This site on the TusA-related sulfurtransferase of Clostridium gasigenes posed a mixed chemical problem. Aliphatic side chains lay among exposed backbone groups and an acidic loop, with arginine and lysine close by, so an antibody Fv had to cover nonpolar surface while accommodating both kinds of charge. All structures were modeled, and every binding effect should be read as a prediction derived from them.

Target sequence: MILIDGRGLSCPQPVVLTKKGLVEDKKGIDILVDCNTAKQNIIRYCEGVGYKVTIESKDEDILLKIRK

Starting Fv, numbered sequentially along each chain: VH: QVQLVQSGAEVKKPGASVKVSCKASGYTFITLALSWVRQAPGQGIEWMGWIQHLAGMANYAQKVQGRVTMTTDRSTSTAYMDLRSLRSDDTAVYYCARPDFRSLEIPDGIKFAGVWGQGTTVTVSS VL: DVVMTQSPLSLPVTLGQPASISCRSSQSVVNNEGNTRLNWFQQRPGQSPRRLIYKGSNRASGVPDRFSGSGSGTDFTLKISRVEAEDVGFYYCMQRLHIPYTFGGGTKVEIK

Modelled complex:
Amino acid sequence: MILIDGRGLSCPQPVVLTKKGLVEDKKGIDILVDCNTAKQNIIRYCEGVGYKVTIESKDEDILLKIRK
Amino acid sequence: QVQLVQSGAEVKKPGASVKVSCKASGYTFITLALSWVRQAPGQGIEWMGWIQHLAGMANYAQKVQGRVTMTTDRSTSTAYMDLRSLRSDDTAVYYCARPDFRSLEIPDGIKFAGVWGQGTTVTVSS
Amino acid sequence: DVVMTQSPLSLPVTLGQPASISCRSSQSVVNNEGNTRLNWFQQRPGQSPRRLIYKGSNRASGVPDRFSGSGSGTDFTLKISRVEAEDVGFYYCMQRLHIPYTFGGGTKVEIK
Repeated sequence: MILIDGRGLSCPQPVVLTKKGLVEDKKGIDILVDCNTAKQNIIRYCEGVGYKVTIESKDEDILLKIRK
Repeated sequence: QVQLVQSGAEVKKPGASVKVSCKASGYTFITLALSWVRQAPGQGIEWMGWIQHLAGMANYAQKVQGRVTMTTDRSTSTAYMDLRSLRSDDTAVYYCARPDFRSLEIPDGIKFAGVWGQGTTVTVSS
Repeated sequence: DVVMTQSPLSLPVTLGQPASISCRSSQSVVNNEGNTRLNWFQQRPGQSPRRLIYKGSNRASGVPDRFSGSGSGTDFTLKISRVEAEDVGFYYCMQRLHIPYTFGGGTKVEIK
């Protein structure tokens, strides 16, 4: 399972990273983001292509666990 | 366990370049994202820049913009910071570090309390 | 770049007394969601920095409760309620809202 650090990136880069990560591991990835906009955009993309997203708070950041 | 191991100390003359390496272990290369900071003698920490390999992006502090290039080498899991046109005020200890300086729990249960390289002393003198 | 200005630069303190460090940013470090993107770090002599405070006022895991952060917008304070010998070192504020992230110049805490 891959963990991707997507913090400090502006739209659309967090979603681009998510797409790239899912090419590397189609079963799922974890991605760390630093704002709600990135979180919502990733959830929208992932659910649109058949992945489930679980969310964990990591202090000031957000961990998204993306699984089929 | 995640470790960042940096190259050794360097002594340079004004106008030269230095390339500091940072070998990452315990990372999957695809996730390689690092900050570079420096600390001049008796001074505070100065953030120099950040690189995210998968995004193909680097961001540099304005003070060093145009003189710094940050790169990665996937085959060796190594990041590089190349600082050109050195000046005496570039004398510092240079560190690579995980962004935000926070450890994350990894699925195998390994804990980290911040991950910094050991530092690379660069001295610029005539 | 966002300028982070700390004061004082040097802070000699008697053991057991409180210490207070000020940090001011040249721009607001509060994001669109109302979250303060302001961290405090401690660097003990010969060691790498460790994070003490995130989001302006939240203590990081493992940080003693004698450390507290406060402030809003552009003005922030780190307090040590009762200084211990292990608290010697440099303290930095850092903003992580505006790229590039920037640090304050540091405050040296030492026992007098």

## Variant 1: heavy-chain T31S

Thr31 in CDR-H1 packed against target Ile2 and Leu3. Following T31S, the complex showed improved predicted binding over the starting design. Ser31 hydrogen-bonded to the backbone of Leu3, and its own backbone paired with that of target Asp5. Removing the methyl group probably let the loop settle against this strand. The variant became the current lead.

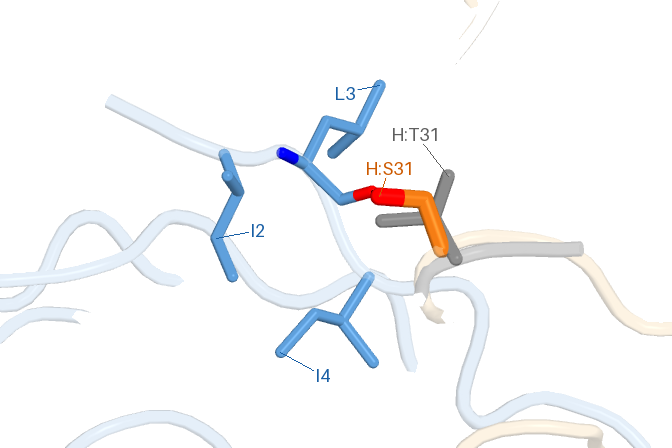
Heavy-chain T31S beside target Ile2, Leu3 and Ile4, with the old side chain gray, the new one orange and target residues blue. Dashes in these pictures mark polar contacts in a single prediction; only those that persist from model to model count as bonds in the text.

## Variant 2: heavy-chain M57I

Met57 in CDR-H2 lay against target Leu9, Gln13 and Val16. With M57I in place, the binder roughly matched the current lead in predicted binding. Ile57 kept Leu9 and Gln13 but no longer reached Val16, suggesting that a shorter hydrophobic side chain was sufficient. The substitution was not adopted at this point.

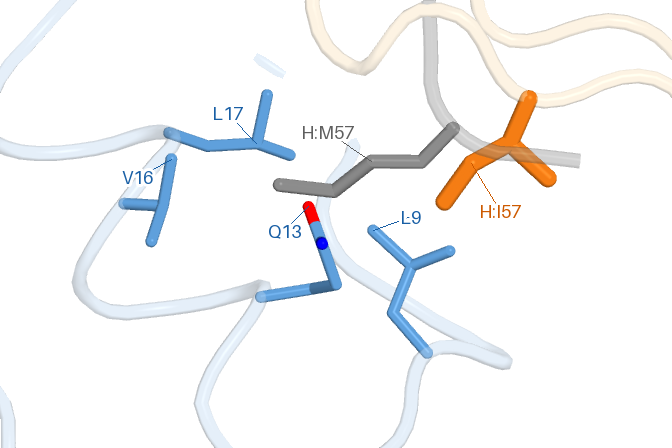
Heavy-chain M57I with target Leu9, Gln13, Val16 and Leu17.

## Variant 3: light-chain N39I

Asn39 in CDR-L1 formed a hydrogen bond with target Glu60. The computed effect of N39I on binding, judged against the current lead, was a reduction. Ile39 only grazed Glu60. Replacing an amide with hydrocarbon probably deprived the carboxylate of a polar partner, and Asn39 was retained.

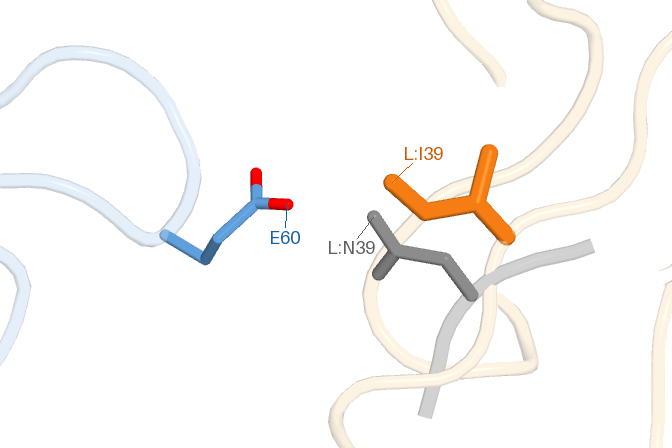
Light-chain N39I next to target Glu60.

## Variant 4: heavy-chain A55G and light-chain R37K

Heavy-chain Ala55 in CDR-H2 rested on target Lys20, while light-chain Arg37 in CDR-L1 hydrogen-bonded to the backbone of target Asp34 and Glu60. When A55G and R37K were introduced, the predicted verdict for binding was impairment. The pose shifted, Gly55 made little contact, and Lys37 kept only the bond to Asp34. Lysine may bridge separate backbone groups less well than arginine's broad guanidinium, but the two effects could not be separated. Neither substitution was kept.

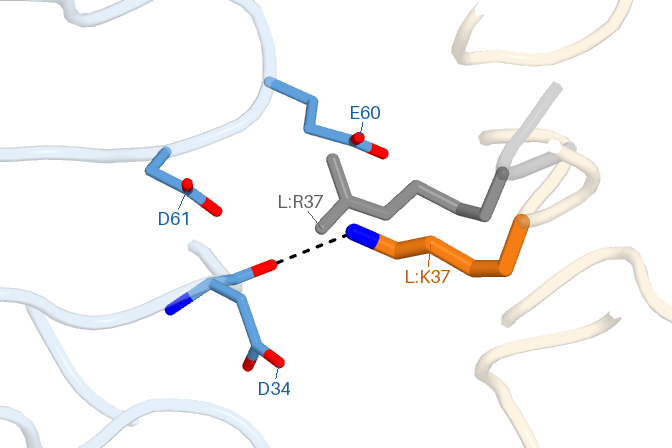
Light-chain R37K with target Asp34, Glu60 and Asp61.

## Variant 5: heavy-chain I30G and light-chain R37Y

Heavy-chain Ile30 in CDR-H1 packed on target Glu24, and light-chain Arg37 bridged the backbone of target Asp34 and Glu60. Following I30G and R37Y, the complex showed weaker modeled binding than the current lead. Both new residues made only glancing contact. The shifted pose also brought heavy-chain Arg98 and Arg102 near target Arg7. Lost contacts and charge repulsion could both have contributed, and the pair was discarded.

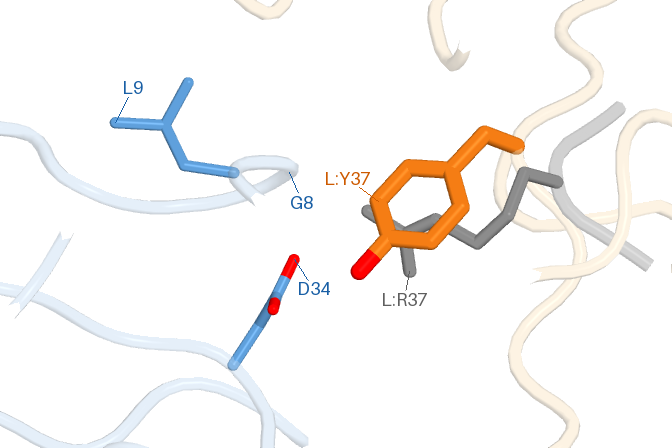
Light-chain R37Y near target Gly8, Leu9 and Asp34, with the old binder overlaid on the new pose.

## Variant 6: heavy-chain A33P and M57I

Ala33 in CDR-H1 packed on target Asp5, and Met57 covered target Leu9, Gln13 and Val16. With A33P and M57I in place, the binder was predicted to outperform the current lead. Pro33 stayed on Asp5, and Ile57 on Leu9 and Gln13. Heavy-chain Thr28 and Ile30 gained contact with target Ile2, and light-chain Arg37 formed a salt bridge with target Glu60.

Because M57I alone had been neutral, the gain probably came from proline, alone or in combination with Ile57. Its ring may have restrained CDR-H1 in a shape suited to the target strand. Both substitutions were carried forward.

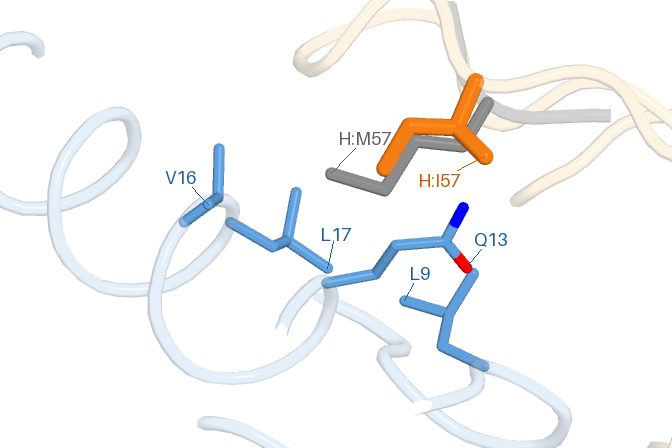
Heavy-chain M57I alongside target Leu9, Gln13, Val16 and Leu17.

## Variant 7: light-chain R96I

Arg96 in CDR-L3 formed salt bridges with target Asp34, Glu60 and Asp61, but also sat near the like charge of target Arg7. The effect of R96I on predicted binding, judged against the current lead, was about neutral. Ile96 had no persistent target contact. The pose moved, and light-chain Arg37 and Asn39 lost their hydrogen bonds to the target. Relief from repulsion may have offset the lost attractions. The lead was unchanged.

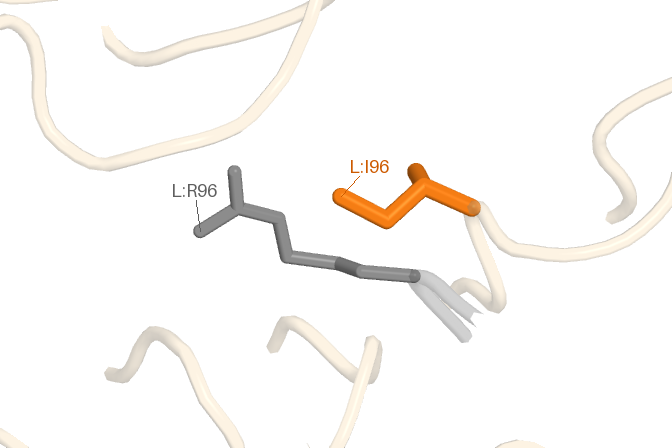
Light-chain R96I with the old binder overlaid on the new pose and no target residue close enough to draw.

## Variant 8: heavy-chain N59H

Asn59 in CDR-H2 only brushed target Leu9. Once N59H was introduced, the computed verdict was impaired binding. His59 made no lasting contact, and light-chain Ile99 and Tyr101 lost their packing on target Leu9 and Gly8, respectively. The larger ring may have disturbed its neighbors, although the contacts did not establish this. Asn59 stayed.

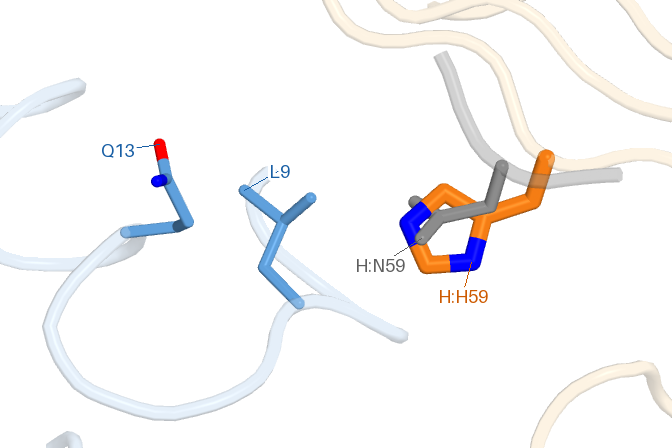
Heavy-chain N59H near target Leu9 and Gln13.

## Variant 9: heavy-chain A55R and light-chain Y101W

Heavy-chain Ala55 lightly touched target Leu17 and Lys20. Light-chain Tyr101 in CDR-L3 packed on target Gly8 and hydrogen-bonded to Asp34. Following A55R and Y101W, the complex showed poorer predicted binding than the current lead.

Arg55 packed on Leu17 and Trp101 on target Arg7, but the bond to Asp34 disappeared. In the altered pose, heavy-chain Trp50 and Gln52 also lost contact with target Leu9 and Leu17. The added bulk may have displaced existing packing, though neither substitution was tested alone. Both were dropped.

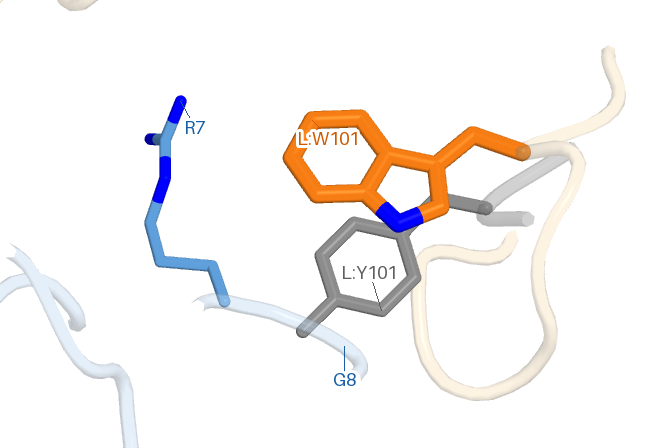
Light-chain Y101W beside target Arg7 and Gly8, with the old binder overlaid on the new pose.

## Variant 10: light-chain R96G

Arg96 still paired with target Asp34, Glu60 and Asp61 while lying close to Arg7. With R96G in place, the binder outperformed the current lead in modeled binding. Gly96 made no stable contact, and the pose shifted, again costing light-chain Arg37 and Asn39 their hydrogen bonds. In exchange, light-chain Lys55 formed salt bridges with target Asp59 and Glu60, and heavy-chain Ile106 packed on target Lys58.

Isoleucine had removed the same charge without a gain, so relief from repulsion was unlikely to be the whole explanation. Glycine's small size or backbone freedom probably allowed the new arrangement. This variant became the current lead.

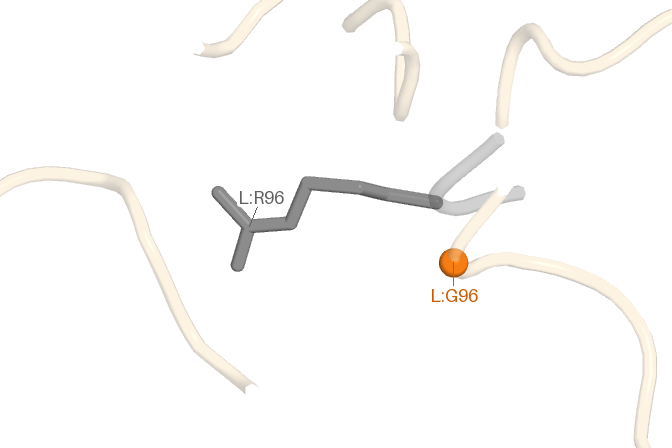
Light-chain R96G with the old binder overlaid on the new pose and no target residue within drawing range.

## Variant 11: light-chain N32D

Asn32 in CDR-L1 had no consistent contact with the target. The predicted effect of N32D on binding was neutral relative to the current lead. Asp32 also stayed clear, so its charge was presumably too remote to matter. It was not carried forward.

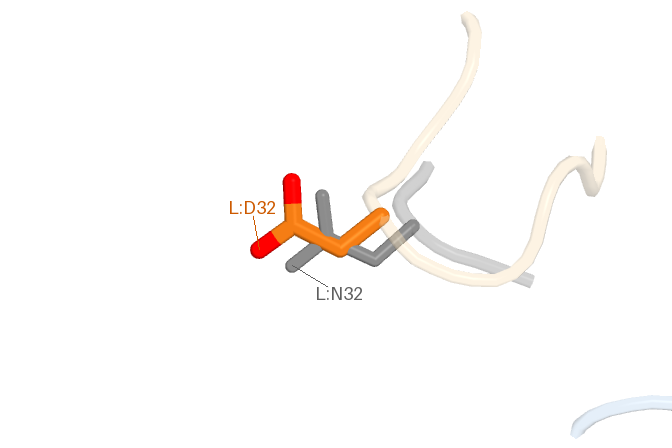
Light-chain N32D, with no target residue near enough to show.

## Variant 12: heavy-chain K111R

Lys111 in CDR-H3 packed on target Arg7 and formed a salt bridge with Asp34. When K111R was introduced, the prediction was essentially no change in binding. Arg111 kept the packing, but lost the salt bridge and placed its charge near Arg7. The contacts did not explain why this carried no evident cost. Lys111 remained.

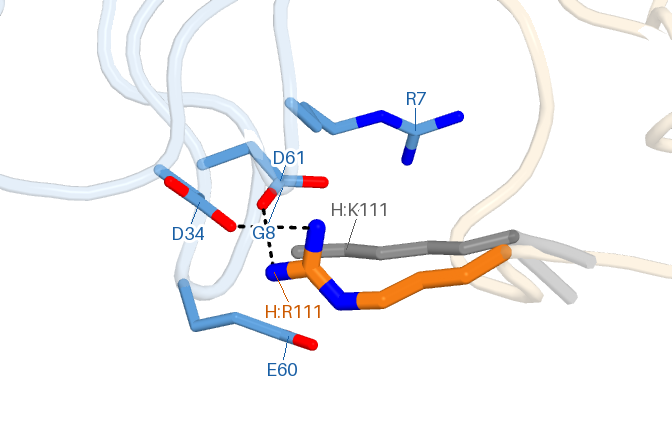
Heavy-chain K111R among target Arg7, Gly8, Asp34, Glu60 and Asp61.

## Variant 13: heavy-chain L54S

Leu54 in CDR-H2 nestled among target Ile4, Leu17, Lys20 and Glu24, where a strand met a helix. Following L54S, predicted binding fell far below that of the current lead. The variant could not be placed reliably on the target, so no new contacts could be assigned. A small polar side chain probably left this largely nonpolar surface unfilled. The substitution was rejected.

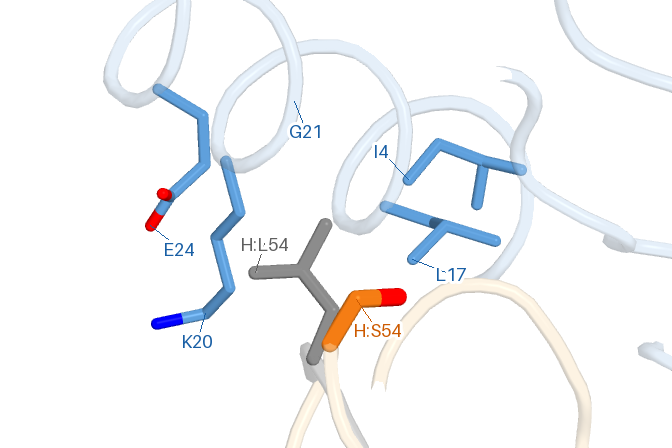
Heavy-chain L54S overlaid on the earlier design's pose, with target Ile4, Leu17, Lys20, Gly21 and Glu24.

## Variant 14: heavy-chain L54F and light-chain A60L

Heavy-chain Leu54 sat against target Ile4, Leu17, Lys20 and Glu24, whereas light-chain Ala60 in CDR-L2 made no regular contact. With L54F and A60L in place, the binder was computed to underperform the current lead. Phe54 additionally reached target Ile2 and Gly21, but heavy-chain Ile30 lost Glu24. Leu60 stayed off the target, making the aromatic ring the likelier cause, though this pair could not prove it. Neither was adopted.

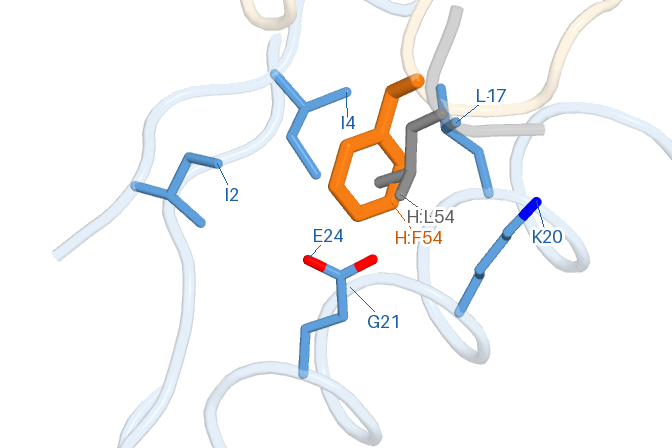
Heavy-chain L54F with target Ile2, Ile4, Leu17, Lys20, Gly21 and Glu24.

## Variant 15: heavy-chain L54F

Here L54F alone replaced the leucine lying between target Ile4 and the helix bearing Leu17, Lys20 and Glu24. Its modeled effect on binding, judged against the current lead, was a reduction. Phe54 kept those contacts and added Gly21, while heavy-chain Ile30 and Ile106 lost target Glu24 and Lys58, respectively. The ring was probably too large or rigid to fit without disturbing other packing. Leu54 was retained.

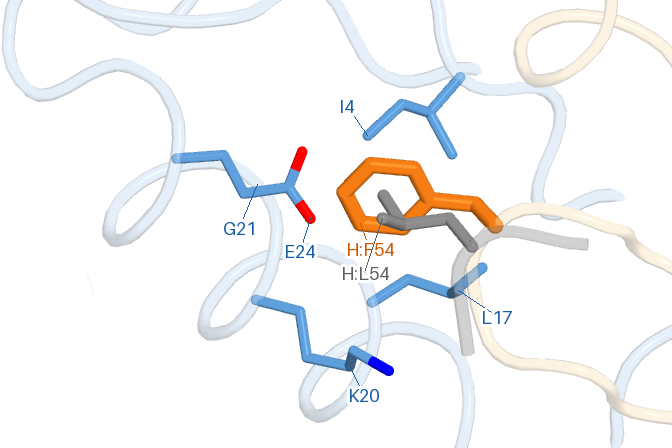
Heavy-chain L54F against target Ile4, Leu17, Lys20, Gly21 and Glu24.

## Variant 16: heavy-chain S31L

Ser31 hydrogen-bonded to the backbone of target Leu3 and Asp5. When S31L was introduced, the predicted verdict for binding was severe impairment. Leu31 packed on target Ile2 and Ile4 and preserved the backbone pairing with Asp5, but lost the bond to Leu3. Heavy-chain Leu54 lost Ile4, and Ile30 lost Glu24. Together with the threonine result, this suggested that the position needed a hydroxyl with minimal bulk. Ser31 stayed.

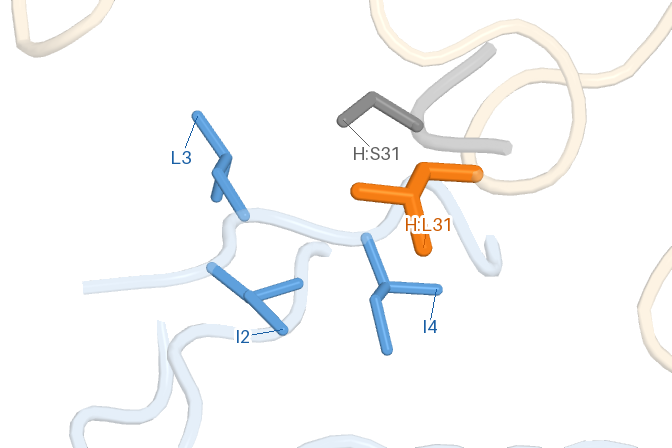
Heavy-chain S31L beside target Ile2, Leu3 and Ile4.

## What the predictions favored

The best design was variant 10, carrying heavy-chain T31S, A33P and M57I with light-chain R96G. Its predicted binding was far better than that of the starting Fv, although confidence in the modeled interface was only moderate.

Final Fv: VH: QVQLVQSGAEVKKPGASVKVSCKASGYTFISLPLSWVRQAPGQGIEWMGWIQHLAGIANYAQKVQGRVTMTTDRSTSTAYMDLRSLRSDDTAVYYCARPDFRSLEIPDGIKFAGVWGQGTTVTVSS VL: DVVMTQSPLSLPVTLGQPASISCRSSQSVVNNEGNTRLNWFQQRPGQSPRRLIYKGSNRASGVPDRFSGSGSGTDFTLKISRVEAEDVGFYYCMQGLHIPYTFGGGTKVEIK

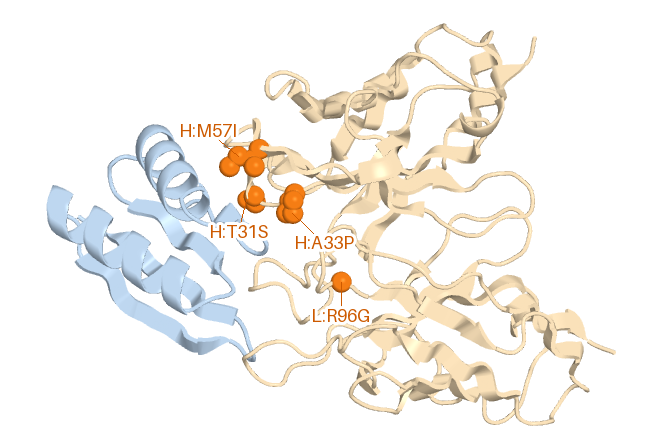
The whole final complex, with the target pale blue, the binder pale orange and side chains that differ from the start shown as orange spheres.

The predictions favored a closely fitted heavy chain. Position 31 preferred serine against the backbone of target Leu3 and Asp5, with Pro33 supported in combination with Ile57. Position 54 preferred a medium-sized aliphatic side chain, leucine, against target Ile4, Leu17, Lys20 and Glu24. Either methionine or isoleucine served at 57, over target Leu9 and Gln13. Heavy-chain Trp50, Ile106 and Pro107 supplied further packing but were never varied.

Basic side chains met the target's acids: light-chain Arg37 at Glu60, light-chain Lys55 at Asp59 and Glu60, heavy-chain Lys111 at Asp34, and heavy-chain Arg74 at Glu24. Salt bridges were not always an advantage, however, since light-chain position 96 did best as glycine.

The models argued against bulk at heavy-chain 31, serine or phenylalanine at heavy-chain 54, histidine at heavy-chain 59 and, at least in the earlier pose, isoleucine at light-chain 39. Above all, they favored side chains sized to preserve their neighbors' contacts over larger ones that simply touched more of the target.